Designing a minibinder against a DUF6970 domain protein

The target is a DUF6970 domain-containing protein from Bacteroidota: MKPWSFITVLSLLVVISCKKEDGLPKDIPDCLRQTIETAKQNEYGIEEVVEYEYQGQIVYAHTPSSKIADAATPIYDVTCNYVCSVGGFGGPMISQCNGENFFDKAIKKRVIWTR

Starting binder: KLLNILNMIDYDLGQFIQFLAALIEFRRSGEITREEVEEYIEGAFQRVVNAFEDVLREVEESDMSEEEKEEIRRKIEETLRIMRILIRIVLRLV

Predicted complex (target, then binder):
């Protein structure tokens, strides 16, 4: 039995044993999973993540804490790149999604996570 | 907890500054009147005051140290002072 083969098997078992169950869907981007895990530790940050279909793409809305006055909701794509923001202090008049209302055009798919 | 609250306050200030800048642009373009600028600012600032009062109440009832509570009090007071100054400047420009 080759010693390096034994080390390889042991390394795989250690990696598998350290995995945490996070209660999130398995089919979300890894970057989004990371964002949500960070958000769980800050009650003044993101409160909800919702999946939408928008302009033929899957995007994620990061609903801010209700403790923040009039916070805008940023929208991110599947690679966690910023797309636009909706709402804020100016409400619909000042919202910044390519000159259109995101919620009129986007199709809500599912809630990924809520606090 | 302390850093999360301080960062939230800074974030809200940044959003408020962007909002004030947008109001100047809409006023300059003729999309809104001076009276509408005043109305938007009054409503938004009152909502900030109410939100910061709720945060402060939560902090005062918490198990945070008195030093941490005092730091949050000072941060809120300074942030509101900055917002009032910015409002006065904006109202001179519109």

All structures and outcomes here come from a prediction model, not from measurement, and real binding may differ.

1. Q: What does F19G, in the binder's first helix, do? A: It ranks better and becomes the parent sequence. F19 lay against target F89, G90 and I94, whereas glycine only grazes F89. Binder L20 now reaches F89, and Q15 leaves it to meet target A71 and hydrogen-bond to the A72 backbone. Removing the ring seems to let the helix settle differently.

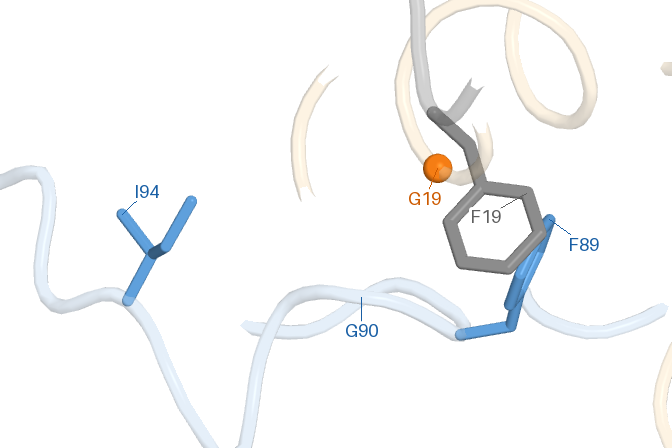
F19G beside target F89, G90 and I94, with the old side chain gray, the new one orange and target residues blue. These views use one predicted model apiece and draw its polar contacts as dashes; some don't hold up in repeat predictions, and the text doesn't count them.

2. Q: How does A51I+E58Q, in the second helix, fare? A: It ranks far worse, and the model cannot place it reliably. Binder E58 formed a salt bridge with target K67 and a hydrogen bond with Y44, while A51 skimmed K67 and A69. Lost charge or added bulk could be responsible.

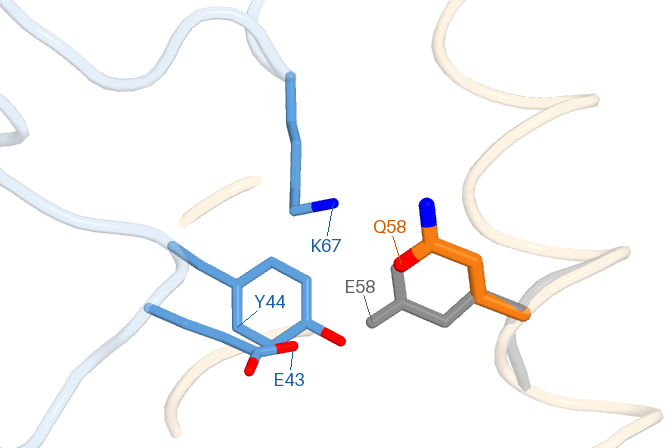
E58Q laid onto the earlier design's pose, near target E43, Y44 and K67.

3. Q: What follows from D12L in the first helix? A: A large predicted loss, with no dependable pose. Binder D12 rested on target I68 and hydrogen-bonded to the A69 backbone. Leucine's side chain cannot form that bond, which suggests this spot needs a polar group.

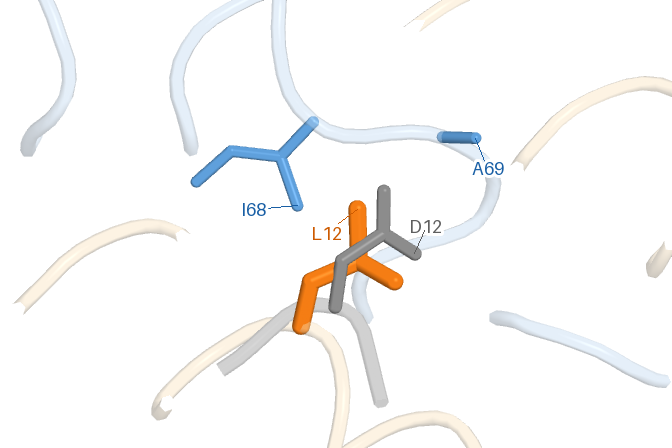
D12L with target I68 and A69.

4. Q: How does K1R+N4D+G19F+E77R compare with the parent sequence? A: It is inferior by the score. Restoring F19 undoes the contacts that binder Q15 and L20 gained in variant 1, making it a likely contributor. R1 also loses lysine's salt bridge to target E43. D4 still touches target N42, and position 77 stays off the interface.

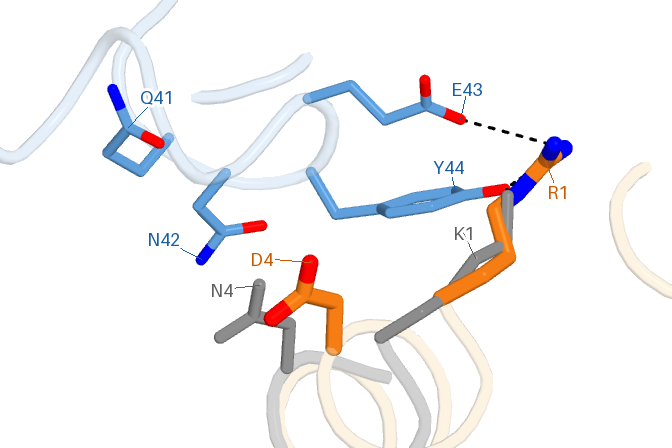
N4D and K1R near target Q41, N42, E43 and Y44.

5. Q: What about K1Y+N4H, at the binder's N-terminus? A: This variant ranks far worse, and its placement is uncertain. K1 paired with target E43, and N4 sat against N42. Rings may fit this polar loop poorly, though neither swap is tested alone.

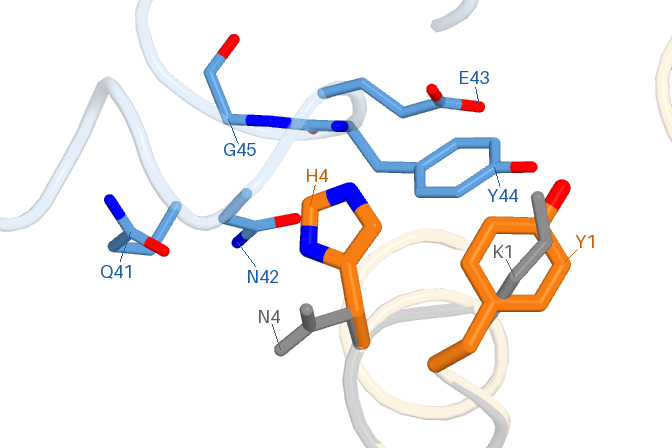
N4H and K1Y laid onto the earlier design's pose, near target N42, E43 and Y44.

6. Q: What does F16V+Y40R do across the first two helices? A: The modelled interaction gets stronger, and both swaps enter the parent sequence. V16 keeps the contact with target F89, and position 40 moves from target M93 to G90. Binder V48 now meets F89 while L23 leaves it. The smaller valine may let F89 nestle between the helices, but the credit belongs to the pair.

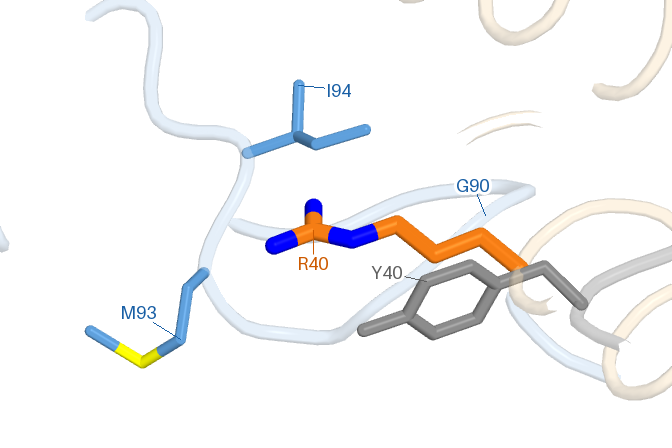
Y40R with target G90, M93 and I94.

7. Q: What is the effect of A44V in the second helix? A: It ranks worse. Valine touches target F89 as alanine did, but binder V16 and V48 lose that ring while L23 picks it up. The branched side chain probably crowds F89 out of its seat.

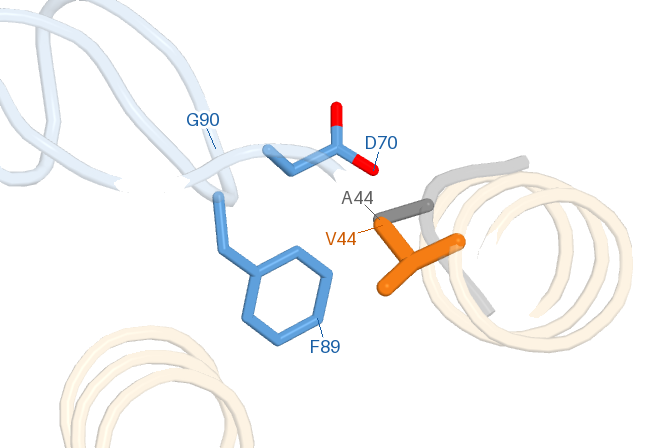
A44V with target D70, F89 and G90.

8. Q: How does K1S fare? A: The ranking hardly moves, so the parent sequence stays. Binder K1's salt bridge to target E43 and its contact with Y44 give way to a backbone hydrogen bond with E43. Binder N4 shifts its hydrogen bonding from target N42 to E43 and the Q41 backbone. The salt bridge appears replaceable.

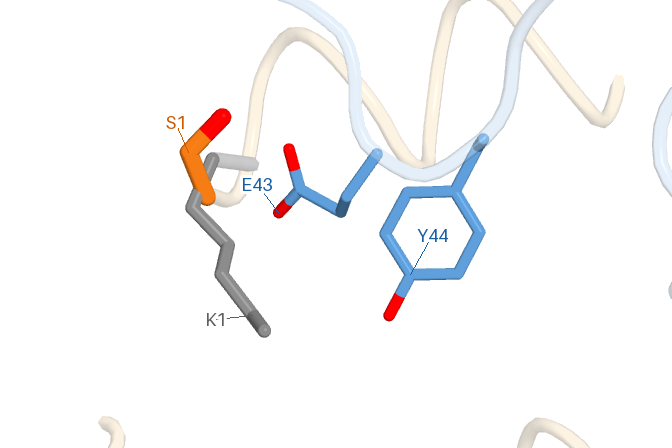
K1S beside target E43 and Y44.

9. Q: What does I32M, in the loop after the first helix, change? A: The predicted result is about the same, and the swap is not kept. Neither side chain holds a lasting contact with the target, which fits the lack of effect.

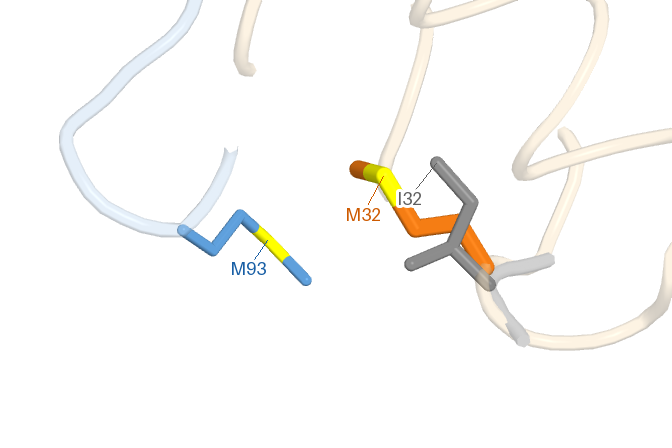
I32M near target M93.

10. Q: What comes of N4Q+M8Q+D12S+V16I along the first helix? A: The variant is far inferior by the score and has no reliable pose. In the parent sequence, N4 bonded to target N42, M8 covered Y44, K67 and I68, D12 touched I68, and V16 met F89. Making M8 polar could spoil a hydrophobic contact, but any of these swaps may contribute.

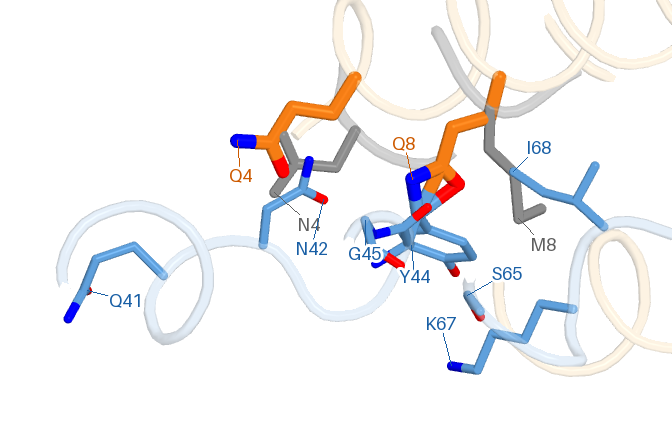
M8Q and N4Q near target N42, Y44, K67 and I68.

11. Q: How does K1S+L3Q rank? A: Far worse. S1 makes no stable target contact, and binder N4 loses its hydrogen bond to target N42. K1S alone was neutral, so suspicion falls on L3Q, at least in this pairing. Position 3 contacts the target in neither form, so the cause is unclear; leucine may support the binder's own fold.

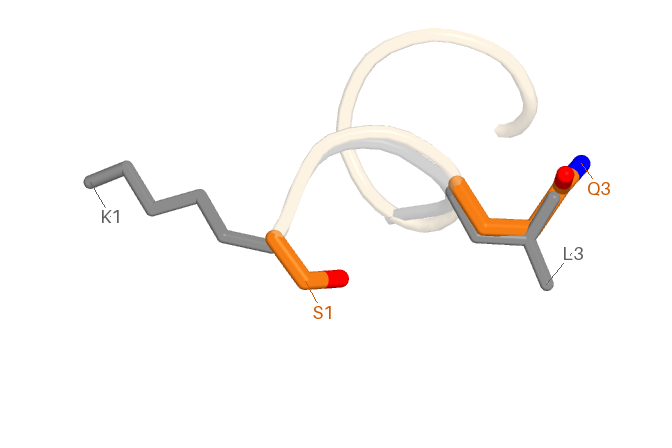
K1S and L3Q, with the old binder laid onto the new pose and no target residue near enough to draw.

12. Q: What happens with V16A+L20R? A: The modelled interaction gets much weaker. A16 still touches target F89, but R20 only brushes it, and binder V48 loses it as I41 moves in. Binder R40 also leaves target G90. A smaller side chain and a charged one likely make a poorer pocket for the aromatic ring.

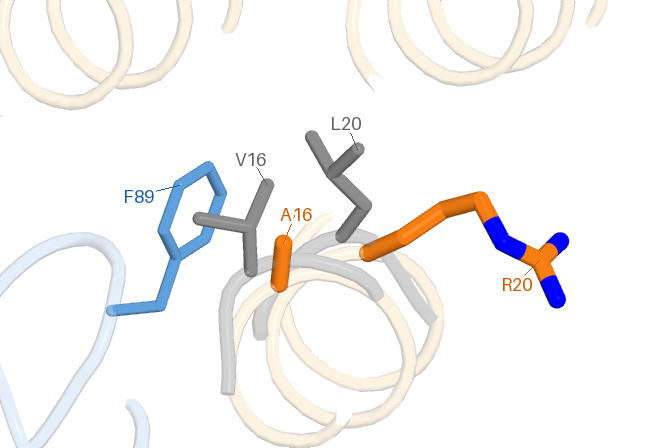
V16A and L20R around target F89.

13. Q: What does F26K, late in the first helix, do? A: It ranks about level and is not adopted. F26 only skimmed target I94, while lysine lies against M93. This edge of the interface seems to tolerate a charge.

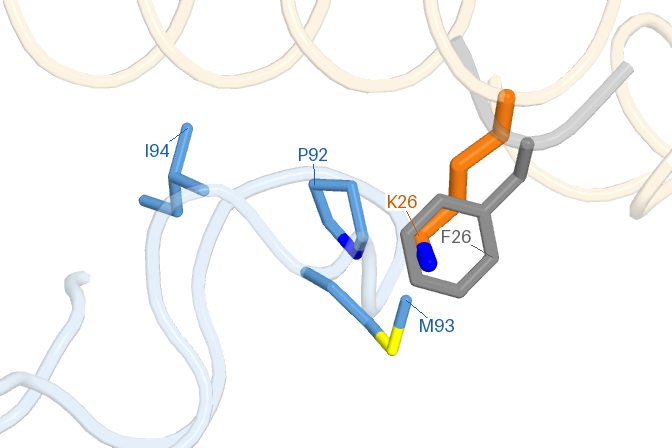
F26K with target P92, M93 and I94.

14. Q: How does K1S+D12Q+S29E+E78R fare? A: It is a predicted gain, and all four swaps join the parent sequence. Binder Q12 keeps target I68, adds contact with A69 and hydrogen-bonds to the A69 backbone. S1 again bonds to target E43 through the backbone, while positions 29 and 78 make no steady contact. With K1S neutral alone, the longer polar side chain at 12 is a plausible cause, though it is not isolated.

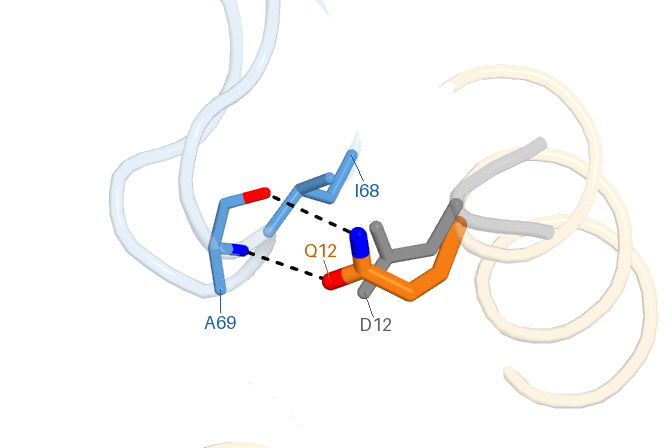
D12Q with target I68 and A69.

15. Q: What is the result of F26W? A: The score is essentially unchanged, and F26 stays. The larger ring keeps target I94 and trades P92 for M93. As with lysine, a different contact here brings no clear benefit.

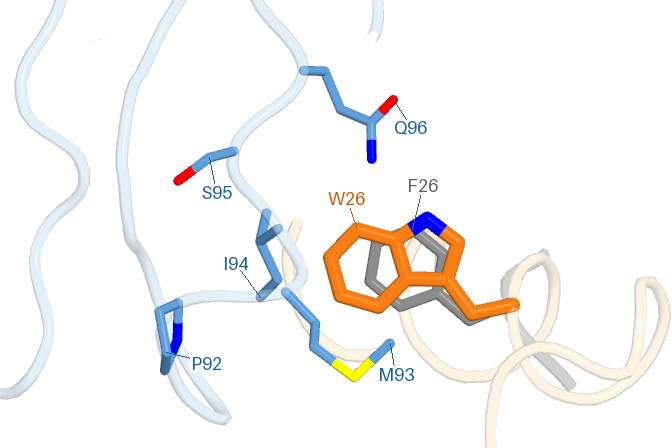
F26W near target P92, M93 and I94.

16. Q: What about E31T, in the loop after the first helix? A: It ranks much the same and is not carried forward. Binder E31 leaned on target I94, and the shorter threonine loses that contact, which apparently contributes little.

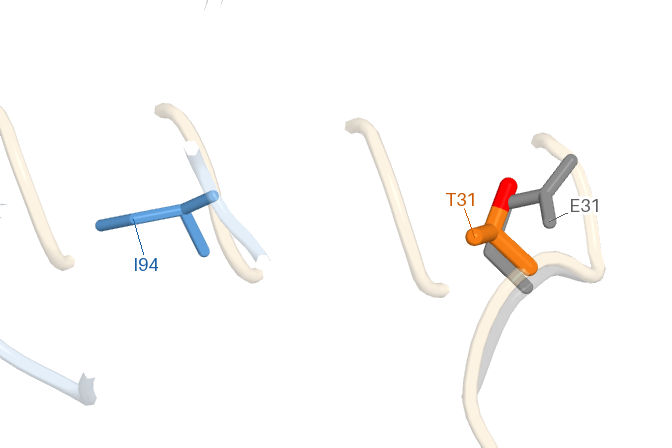
E31T near target I94.

17. Q: How does N4H+M8K+Q12I+L20Y compare? A: It brings a large predicted loss, with no trustworthy placement. The swaps replace binder N4, which bonded to target Q41 and E43; M8, on Y44 and I68; Q12, bonded to A69; and L20, on F89. Isoleucine at 12 recalls D12L, and lysine puts a charge on a hydrophobic patch, but their effects cannot be separated.

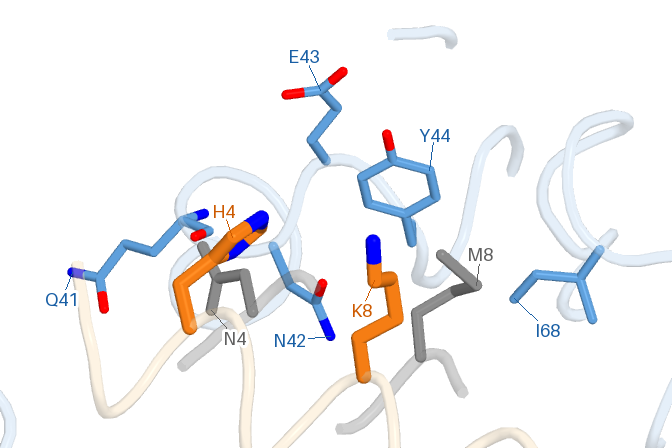
N4H and M8K near target N42, E43, Y44 and I68.

18. Q: What does G19F+A22M+E31M+R47E do? A: It ranks far worse. Binder R47's salt bridge with target D70 gives way to like charges side by side. F19 returns to target F89 and G90, while binder L20 and V48 lose F89 and R40 loses G90. M22 reaches target I94 as position 31 leaves it. Both repulsion and crowding around F89 are plausible causes.

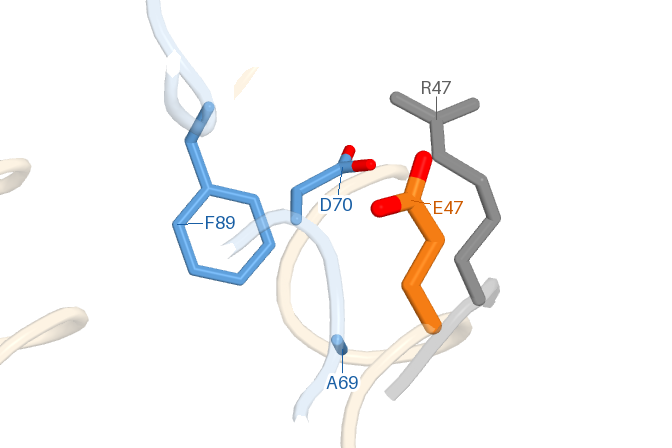
R47E with target A69, D70 and F89.

19. Q: What follows from V16K+I41V+R47Y+E58Q? A: The variant is far inferior by the score, and the model finds no convincing pose. Binder R47 and E58 formed salt bridges with target D70 and K67, which neutral replacements cannot keep. V16K also puts a charge where valine met target F89, a ring that I41 only grazed. No single swap can be blamed.

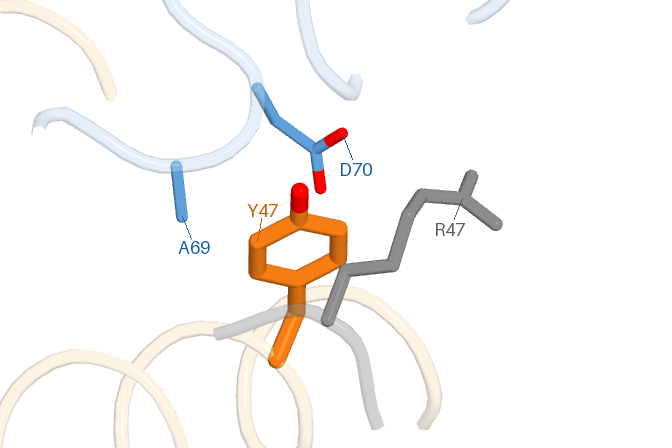
R47Y near target A69 and D70.

The best design is variant 14, which carries K1S+D12Q+F16V+F19G+S29E+Y40R+E78R relative to the start. It ranks far better than the starting binder, and its interface is predicted with confidence.

Final binder: SLLNILNMIDYQLGQVIQGLAALIEFRREGEITREEVEERIEGAFQRVVNAFEDVLREVEESDMSEEEKEEIRRKIERTLRIMRILIRIVLRLV

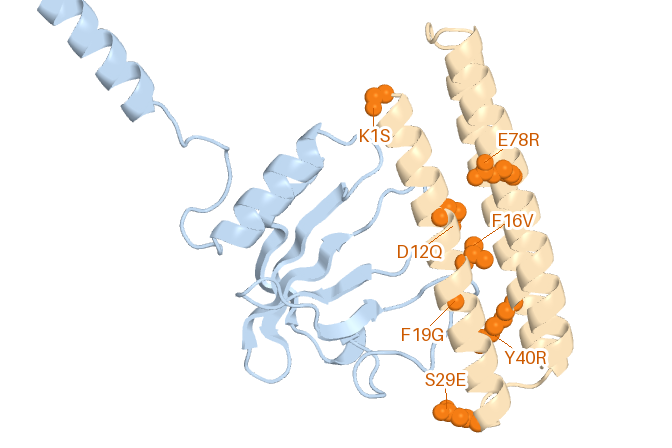
The final complex, with the target pale blue, the binder pale orange and the side chains that differ from the start as orange spheres.

The predictions favor a roomy hydrophobic pocket for target F89, lined by binder V16, L20, A44 and V48, with glycine at 19 and R40 against target G90. They disfavor phenylalanine at 19 and extra bulk at 44, and variants with a charge at 16 or 20 fare badly.

Along the first helix, the favored pattern has nonpolar I5 and M8 and aromatic Y11 covering target Y44 and I68. Beside them, polar side chains reach the target's backbone: N4 to Q41, Q12 to A69 and Q15 to A72. Aliphatic residues at 12 are best avoided. On the second helix, the predictions favor positive R47 opposite target D70 and negative E58 opposite K67, although these were changed only alongside other swaps.

Binder positions 26, 31 and 32 tolerate the single swaps tried, and position 1 accepts lysine or serine. L3 is worth keeping even though it makes no steady contact with the target.